Mutating a minibinder against the tyrosine recombinase XerD

The target was the bacterial tyrosine recombinase XerD, possibly just one domain of it: MTDYLFGNFTFQNLGLLITLYTGMRIGEVSALKWYDVDLVEGVFHVDATIQRIYFFDEEEGKKRTKVIMDSAKTINSTRDIPISKKLLPILKSVKKVVNDDFFVLSNGPKPIEPRTYRNYYKKVLDKLNIRRIKFHGLRHTFATYLIEGGADVKTTSVLLGHSKTSITMDIYVHPNMQQKRSAIDKFLK

The starting minibinder was: SNETEKMIEQLIENLKELLRMIREIREEIKSGSGSDSEEKKMILMILMQMAAEFIKKIKKLMQ

This is the structural model for those sequences.
């Protein structure tokens, strides 16, 4: 999948690369703006999310929905994620020709909501004949790579923005064979 | 509309800068300067694909 995303640029494909290298939630990458891509500090500022909410419209007497953008402090997930060495040269070039106020996924004034972006992701998987993995599985992949690279529980949890440590603990409690092999090789040179 | 004209102008300015960047990186690749030839080729491809997308967007807005 990563070879396709690097070889076939769209702003939506760039968003999938960002997700793979940061483990952002779908609402967080949907809310990402170009000013959140901080090339001075070399980080992504994750401080907002997009979600669809449901409410009762009393004037019309029926259920309605709307898309909202909310701060990450409401979800207890505000964090800075270092930009990987793989993405940094791409983002340095792309950011020269974009507007800081625009959403990264649309490169425009309006976001792509999570439901629409999840459908885009599914189309990419189908095009590549890759087994369907839920979008959240990209976060699990990122966390697994961090752990295989030797990241501790706290660092992994902070990067993932866990308000509770359940996903991080699940990975550490149930190591795969590559994690087990890496741990042995690291200490039994 | 006035908003559409502003968006077209902004896209044209970004396209000009993008084309300048494409020329510059092509020269870097030809001269063999720098050790990251594969990385520069990947960036060149990305910039060319962005330029095509900006041209399409400009044409659509001008309809």
């Amino acid at each position: 999948m990563t070879d396709y995303l690097f070889g076939n640029f769209t702003f939506q494909n760039l968003g999938l690369l960002i997700t793979l290298y940061t483990g952002m939630r779908i609402g967080e990458v949907s809310a990402l703006k170009w000013y959140d891509v901080d090339l001075v500090e070399g980080v992504f500022h994750v401080d907002a999310t997009i979600q669809r909410i449901y409410f009762f419209d009393e004037e019309e007497g029926k259920k309605r929905t709307k898309v909202i953008m909310d701060s990450a402090k409401t979800i207890n997930s505000t964090r800075d994620i270092p930009i990987s060495k793989k993405l940094l040269p791409i983002l340095k070039s792309v950011k020269k020709v974009v507007n800081d106020d625009f959403f990264v996924l649309s490169n425009g004034p309006k976001p792509i909501e999570p439901r629409t972006y999840r459908n885009y992701y599914k189309k990419v998987l189908d095009k590549l004949n890759i087994r369907r993995i839920k979008f959240h599985g990209l976060r699990h992949t990122f966390a697994t790579y961090l752990i295989e690279g030797g990241a501790d529980v706290k660092t992994t949890s902070v990067l993932l923005g866990h308000s509770k440590t359940s996903i991080t603990m699940d990975i550490y409690v149930h190591p795969n064979m590559q994690q087990k092999r890496s741990a042995i090789d690291k200490f039994l040179k | 509309s006035n908003e559409t004209e502003k968006m077209i102008e902004q896209l044209i300015e970004n396209l000009k800068e993008l084309l300048r960047m494409i020329r510059e990186i092509r020269e870097e690749i030809k001269s063999g300067s720098g050790s990251d030839s594969e990385e520069k080729k990947m960036i060149l491809m990305i910039l060319m694909q962005m330029a095509a997308e900006f041209i399409k967007k400009i044409k659509k807005l001008m309809q």

All structures and outcomes here were computed, with a model's interface score standing in for any measurement.

The first step was F54->Y, on the binder's second helix, where the phenylalanine had rested against F11 and V97 of the target. Predicted binding was stronger, and this became the working design. The tyrosine made hydrogen bonds to the target's V97 backbone and to N107. Tyrosine is phenylalanine with a hydroxyl added, so the likely explanation is that the ring still suited a greasy site while its new tip reached polar partners.

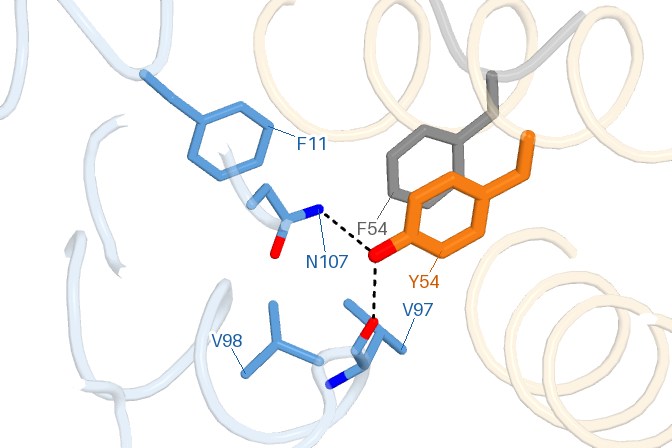
The binder's F54->Y with target F11, V97, V98 and N107, showing the old side chain in gray, the new one in orange and the target residues in blue. Dashes in these pictures mark polar contacts in a single prediction; the description keeps to bonds found in a majority of the models.

Next came I25->L + E27->A + K57->R. The binder's I25 and E27, on the first helix, had no lasting contact with the target, and K57, on the second, only grazed target N107. The combination was superior by the score, and all three mutations joined the working design. R57 lay against target N107 and hydrogen-bonded to the backbone of S106 and N107. The other two positions stayed out of contact, and the binder's M50 lost touch with target V97. Arginine's broad guanidinium group can donate to neighboring carbonyls at once, which made it the likeliest contributor, though this step could not separate the three.

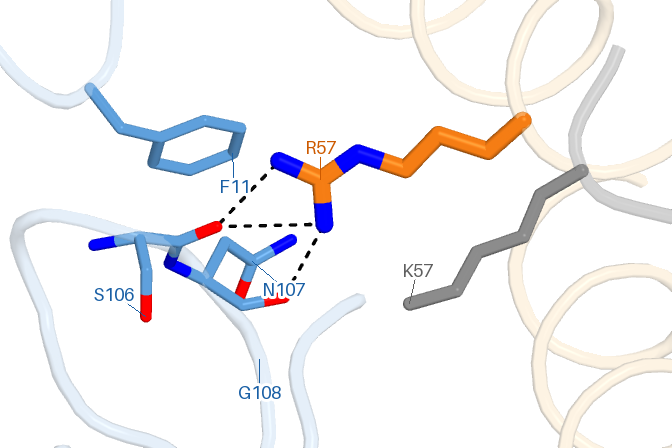
The binder's K57->R with target F11, S106, N107 and G108.

L11->T changed a first-helix leucine that had no regular partner on the target. Predicted affinity stayed about the same, and the working design kept its leucine. The threonine found no partner either, so a smaller, more polar side chain was probably tolerated because it lay outside the interface.

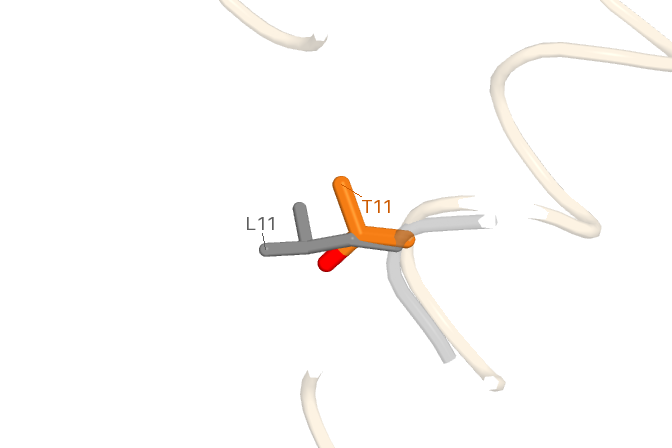
The binder's L11->T, with no target residue near enough to draw.

The following step combined L18->A + L19->N + K56->E. On the first helix, L18 had touched target V97, while its neighbor L19 and the second helix's K56 had no consistent contacts. The set was predicted to be harmless, but brought no gain and was not kept. Alanine still reached V97. Elsewhere, the binder's N14 moved its hydrogen bond from the target's V97 backbone to N99, binder M7 traded target P109 for F102, and binder M45 left target G7. A small nonpolar residue seemed sufficient at position 18, at least in this company.

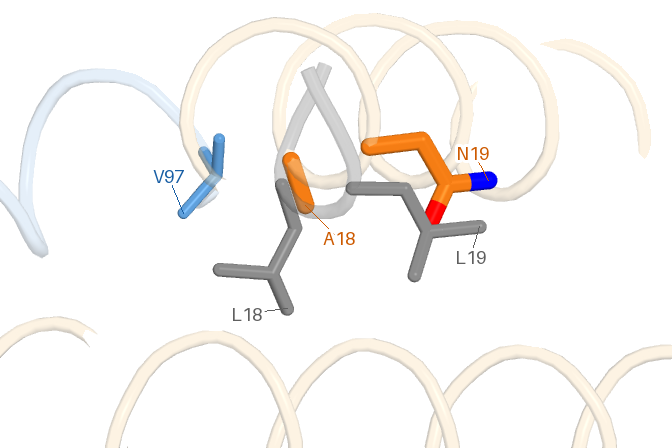
The binder's L18->A + L19->N with target V97.

Then came Q10->M + L19->N + E53->L. Q10, on the first helix, had hydrogen-bonded to target N99, whereas neither L19 nor the second helix's E53 had engaged the target steadily. The result was about level by the score, and the working design stood. M10 settled against target N99 and F102, and L53 against target F9 and F11. The binder's M7 and M50 picked up target F102 and V97, respectively, but R57 lost its bond to the target's S106 backbone. The added packing may have offset the lost hydrogen bonds, or neither may have mattered much.

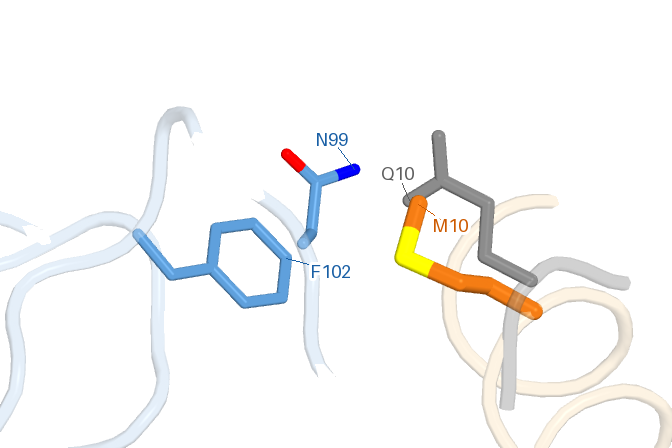
The binder's Q10->M with target N99 and F102.

M42->L altered a second-helix methionine that had been nestled against F6 and I90 of the target. Predicted binding hardly moved, and methionine stayed. Leucine kept the contact with F6 but no longer reached I90. A hydrophobic residue of similar bulk was apparently an adequate substitute on this nonpolar patch.

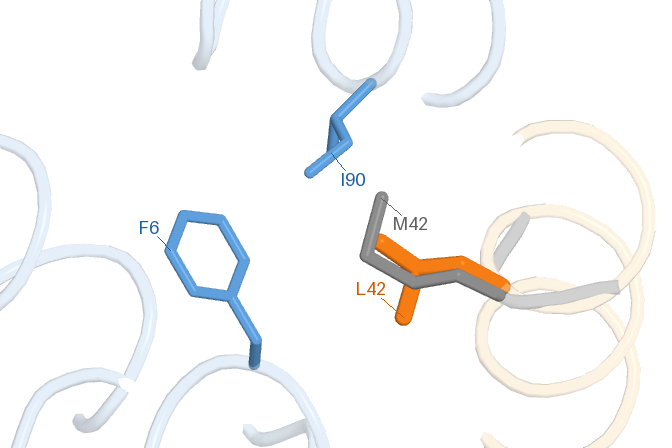
The binder's M42->L with target F6 and I90.

The next step, E39->I + L47->Q + R57->K, lay entirely on the second helix. E39 had leaned on target P89, L47 had brushed target S93, and R57 had bonded to the backbone of target S106 and N107. Predicted affinity decreased, and the mutations were dropped. Q47 gained a hydrogen bond to S93, and binder M50 reached target V97, but I39 only skimmed P89. K57 made none of the arginine's backbone bonds and merely grazed target N107 and G108. Losing those bonds was a plausible cause, although the other two mutations could have shared the blame.

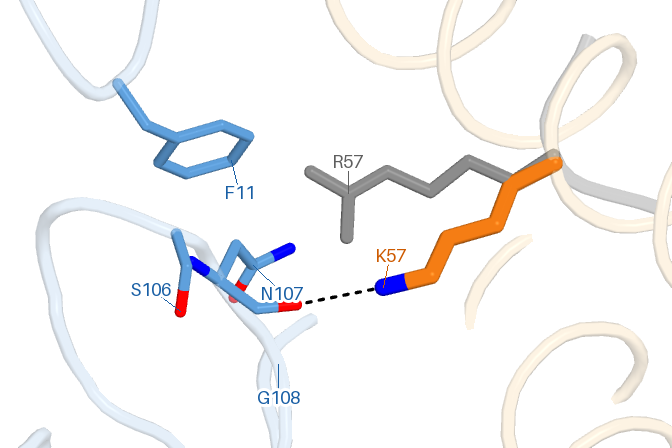
The binder's R57->K with target F11, S106, N107 and G108.

L19->N was then tried alone, at a first-helix position with no sustained target contact. It was predicted to be harmless, and was not carried forward. The asparagine also stayed clear of the target, while binder M50 gained contact with target V97 and binder Y54 lost contact with target F11. Those indirect shifts seemed to have little net effect.

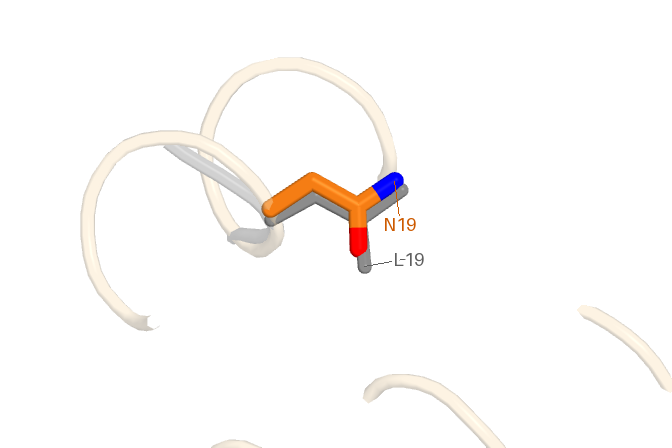
The binder's L19->N, with no target residue within drawing range.

M42->W returned to the methionine that sat against target F6 and I90. Predicted binding was much weaker, so the working design was unchanged. Yet the tryptophan touched both residues and added a hydrogen bond to the F6 backbone, and binder Q49 gained one to the backbone of target G7. These contacts did not explain the loss. Since leucine had been tolerated, one possibility is that the large, rigid indole fitted only with strain.

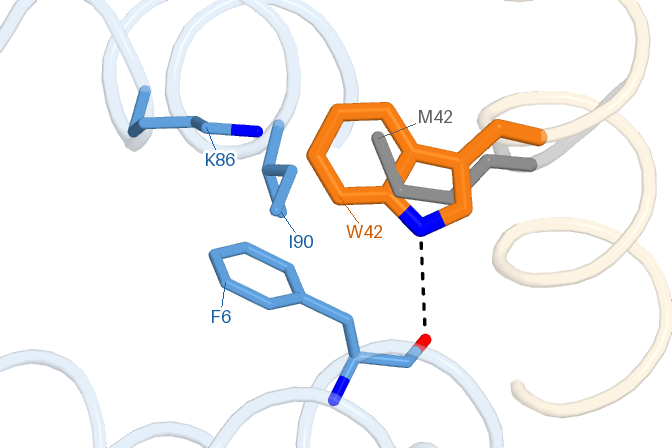
The binder's M42->W with target F6, K86 and I90.

Q10->M came next on its own, replacing the glutamine that bonded to target N99. The score showed no real difference, and glutamine was retained. Methionine lay against N99 and F102 of the target, and the binder's M7 also reached F102. Nonpolar contact could apparently stand in for the hydrogen bond without improving on it.

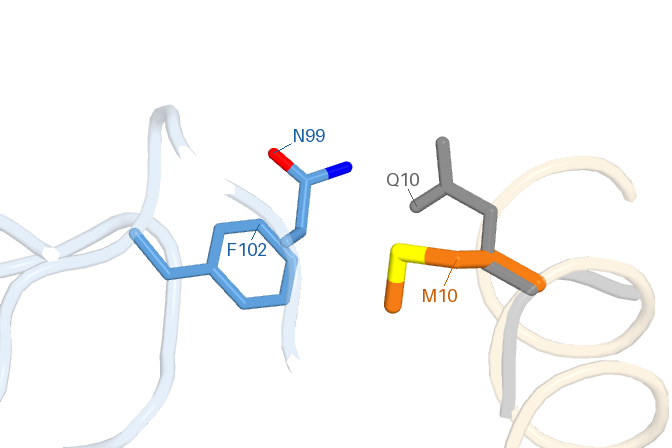
The binder's Q10->M beside target N99 and F102.

E3->P changed a glutamate at the start of the first helix that had no persistent target contact. Predicted affinity was essentially unchanged, and the mutation was set aside. Proline made no steady contact either. It usually disrupts a helix because it lacks a backbone amide hydrogen, but the first turn does not need that donor, which may be why it was tolerated.

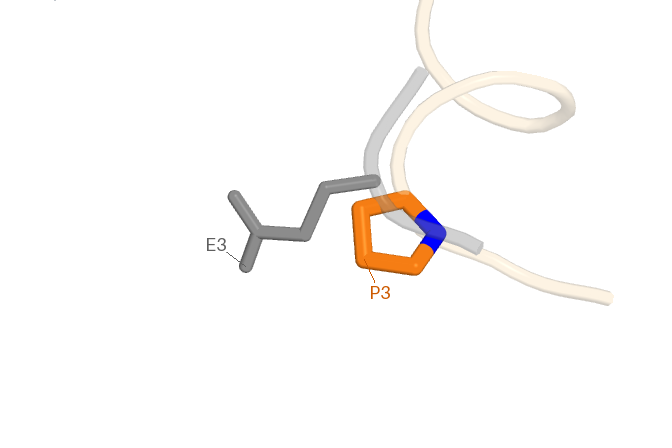
The binder's E3->P, with no target residue close enough to show.

L18->Q replaced the first-helix leucine resting on target V97. This variant was far inferior by the score and was discarded. Glutamine still touched V97, while binder Y54 lost its contact with target F11. That contact had also vanished with L19->N at no evident cost, so it was an unlikely explanation alone. Given that alanine had been tolerated at position 18, albeit alongside other mutations, the likelier trouble was polarity: an amide pressed against valine gives up water and gets no hydrogen bond back.

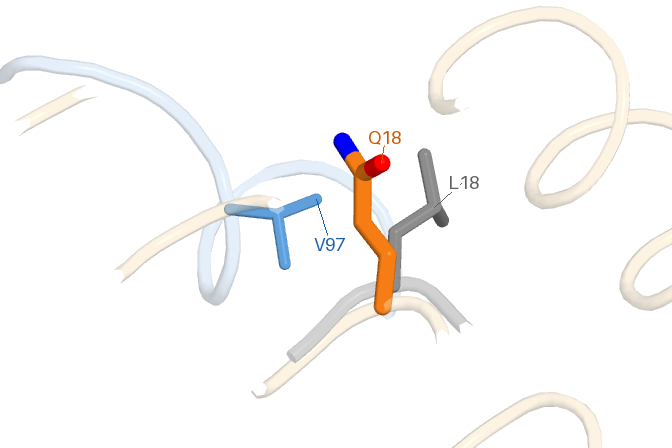
The binder's L18->Q with target V97.

E13->A removed a charge from the first helix, where the glutamate had no stable hold on the target. Predicted binding remained much as before, and the working design kept E13. Alanine added no contact, suggesting that the interface did not depend on this side chain.

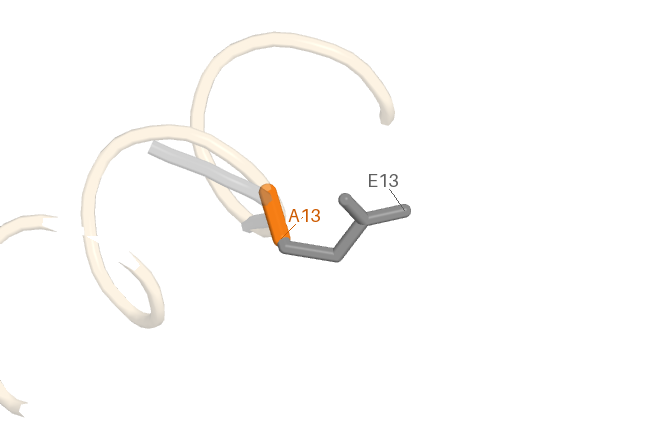
The binder's E13->A, with no target residue near enough to appear.

Q10->S shortened the side chain that hydrogen-bonded to target N99. The mutation was predicted to be harmless, though it was not adopted. Serine also bonded to N99, and binder M7 gained contact with target F102. With glutamine, methionine and serine performing alike, position 10 appeared to be permissive about both size and polarity.

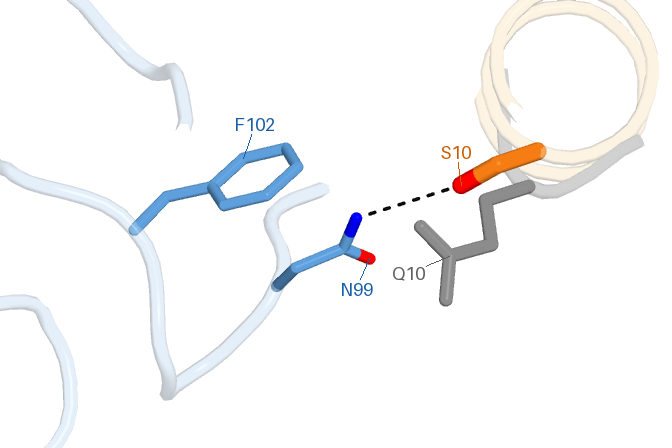
The binder's Q10->S with target N99 and F102.

M45->S replaced a second-helix methionine that had lain over target G7. Predicted affinity held roughly steady, and methionine remained. The serine had no lasting contact with the target, so touching that glycine, which offers little surface, had probably contributed little.

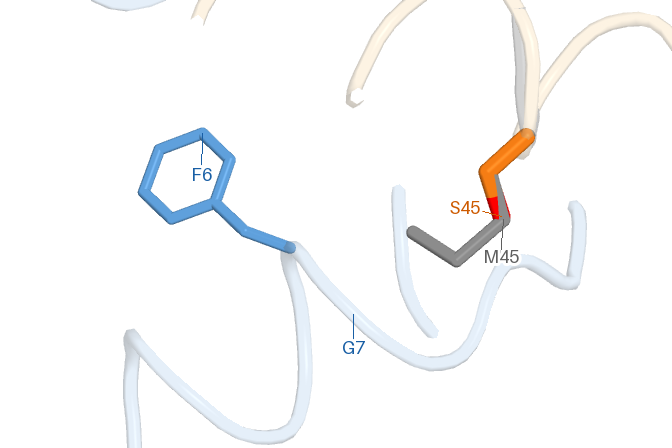
The binder's M45->S with target F6 and G7.

R57->L changed the arginine that lay along target N107 and bonded to the backbone of S106 and N107. It was predicted to be very harmful and was rejected. Leucine made no steady target contact. Binder M7, Q49 and Y54 also lost their packing against target P109, F9 and F11, respectively, although binder M50 gained target V97. A leucine side chain cannot donate hydrogen bonds, and this single mutation supported the idea that arginine's grip on the loop helped seat the wider interface.

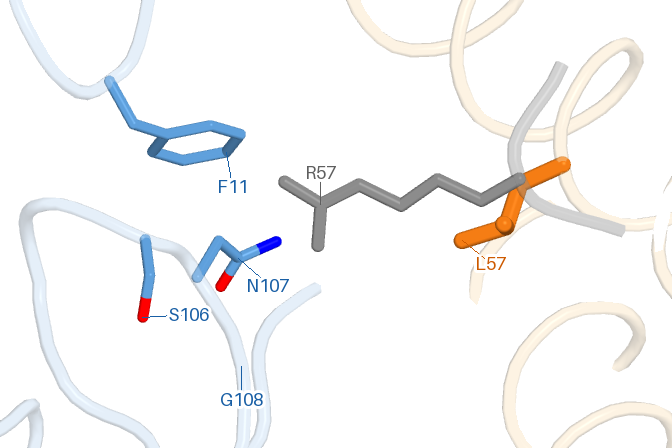
The binder's R57->L with target F11, S106, N107 and G108.

The best design overall carried F54->Y + I25->L + E27->A + K57->R. It was superior to the start by the score, and its interface was predicted with confidence. Its sequence was: SNETEKMIEQLIENLKELLRMIRELRAEIKSGSGSDSEEKKMILMILMQMAAEYIKRIKKLMQ

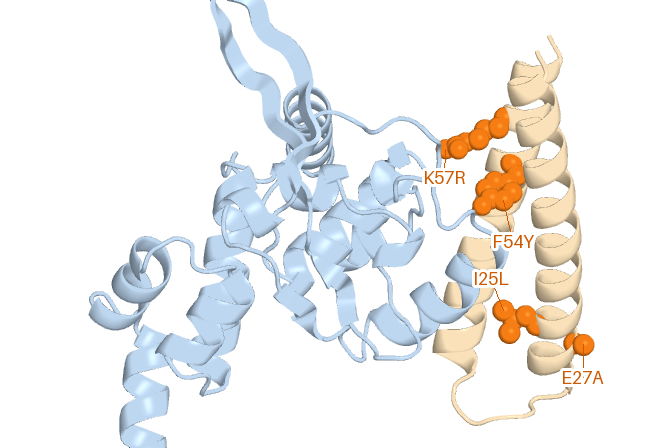
The whole final complex, with the target in pale blue, the binder in pale orange and the side chains that differ from the start as orange spheres.

So what did this target want from a binder? The predictions favored hydrogen-bond donors on the second helix that reached the target's backbone: tyrosine at 54, bridging V97 and N107, and arginine at 57, holding the loop at S106 and N107. They also favored a nonpolar residue at binder position 18, facing target V97, and a medium-sized hydrophobic one at 42, facing target F6. The binder's I46, Q49 and M50 covered the patch around target F9, and its N14 bonded to the target's V97 backbone, but these were never mutated, so their preferences remained untested. Binder positions 10 and 45 were forgiving, as were 3, 11, 13 and 19 outside the interface. The predictions argued against glutamine at 18, tryptophan at 42 and leucine at 57, and less certainly against lysine at 57.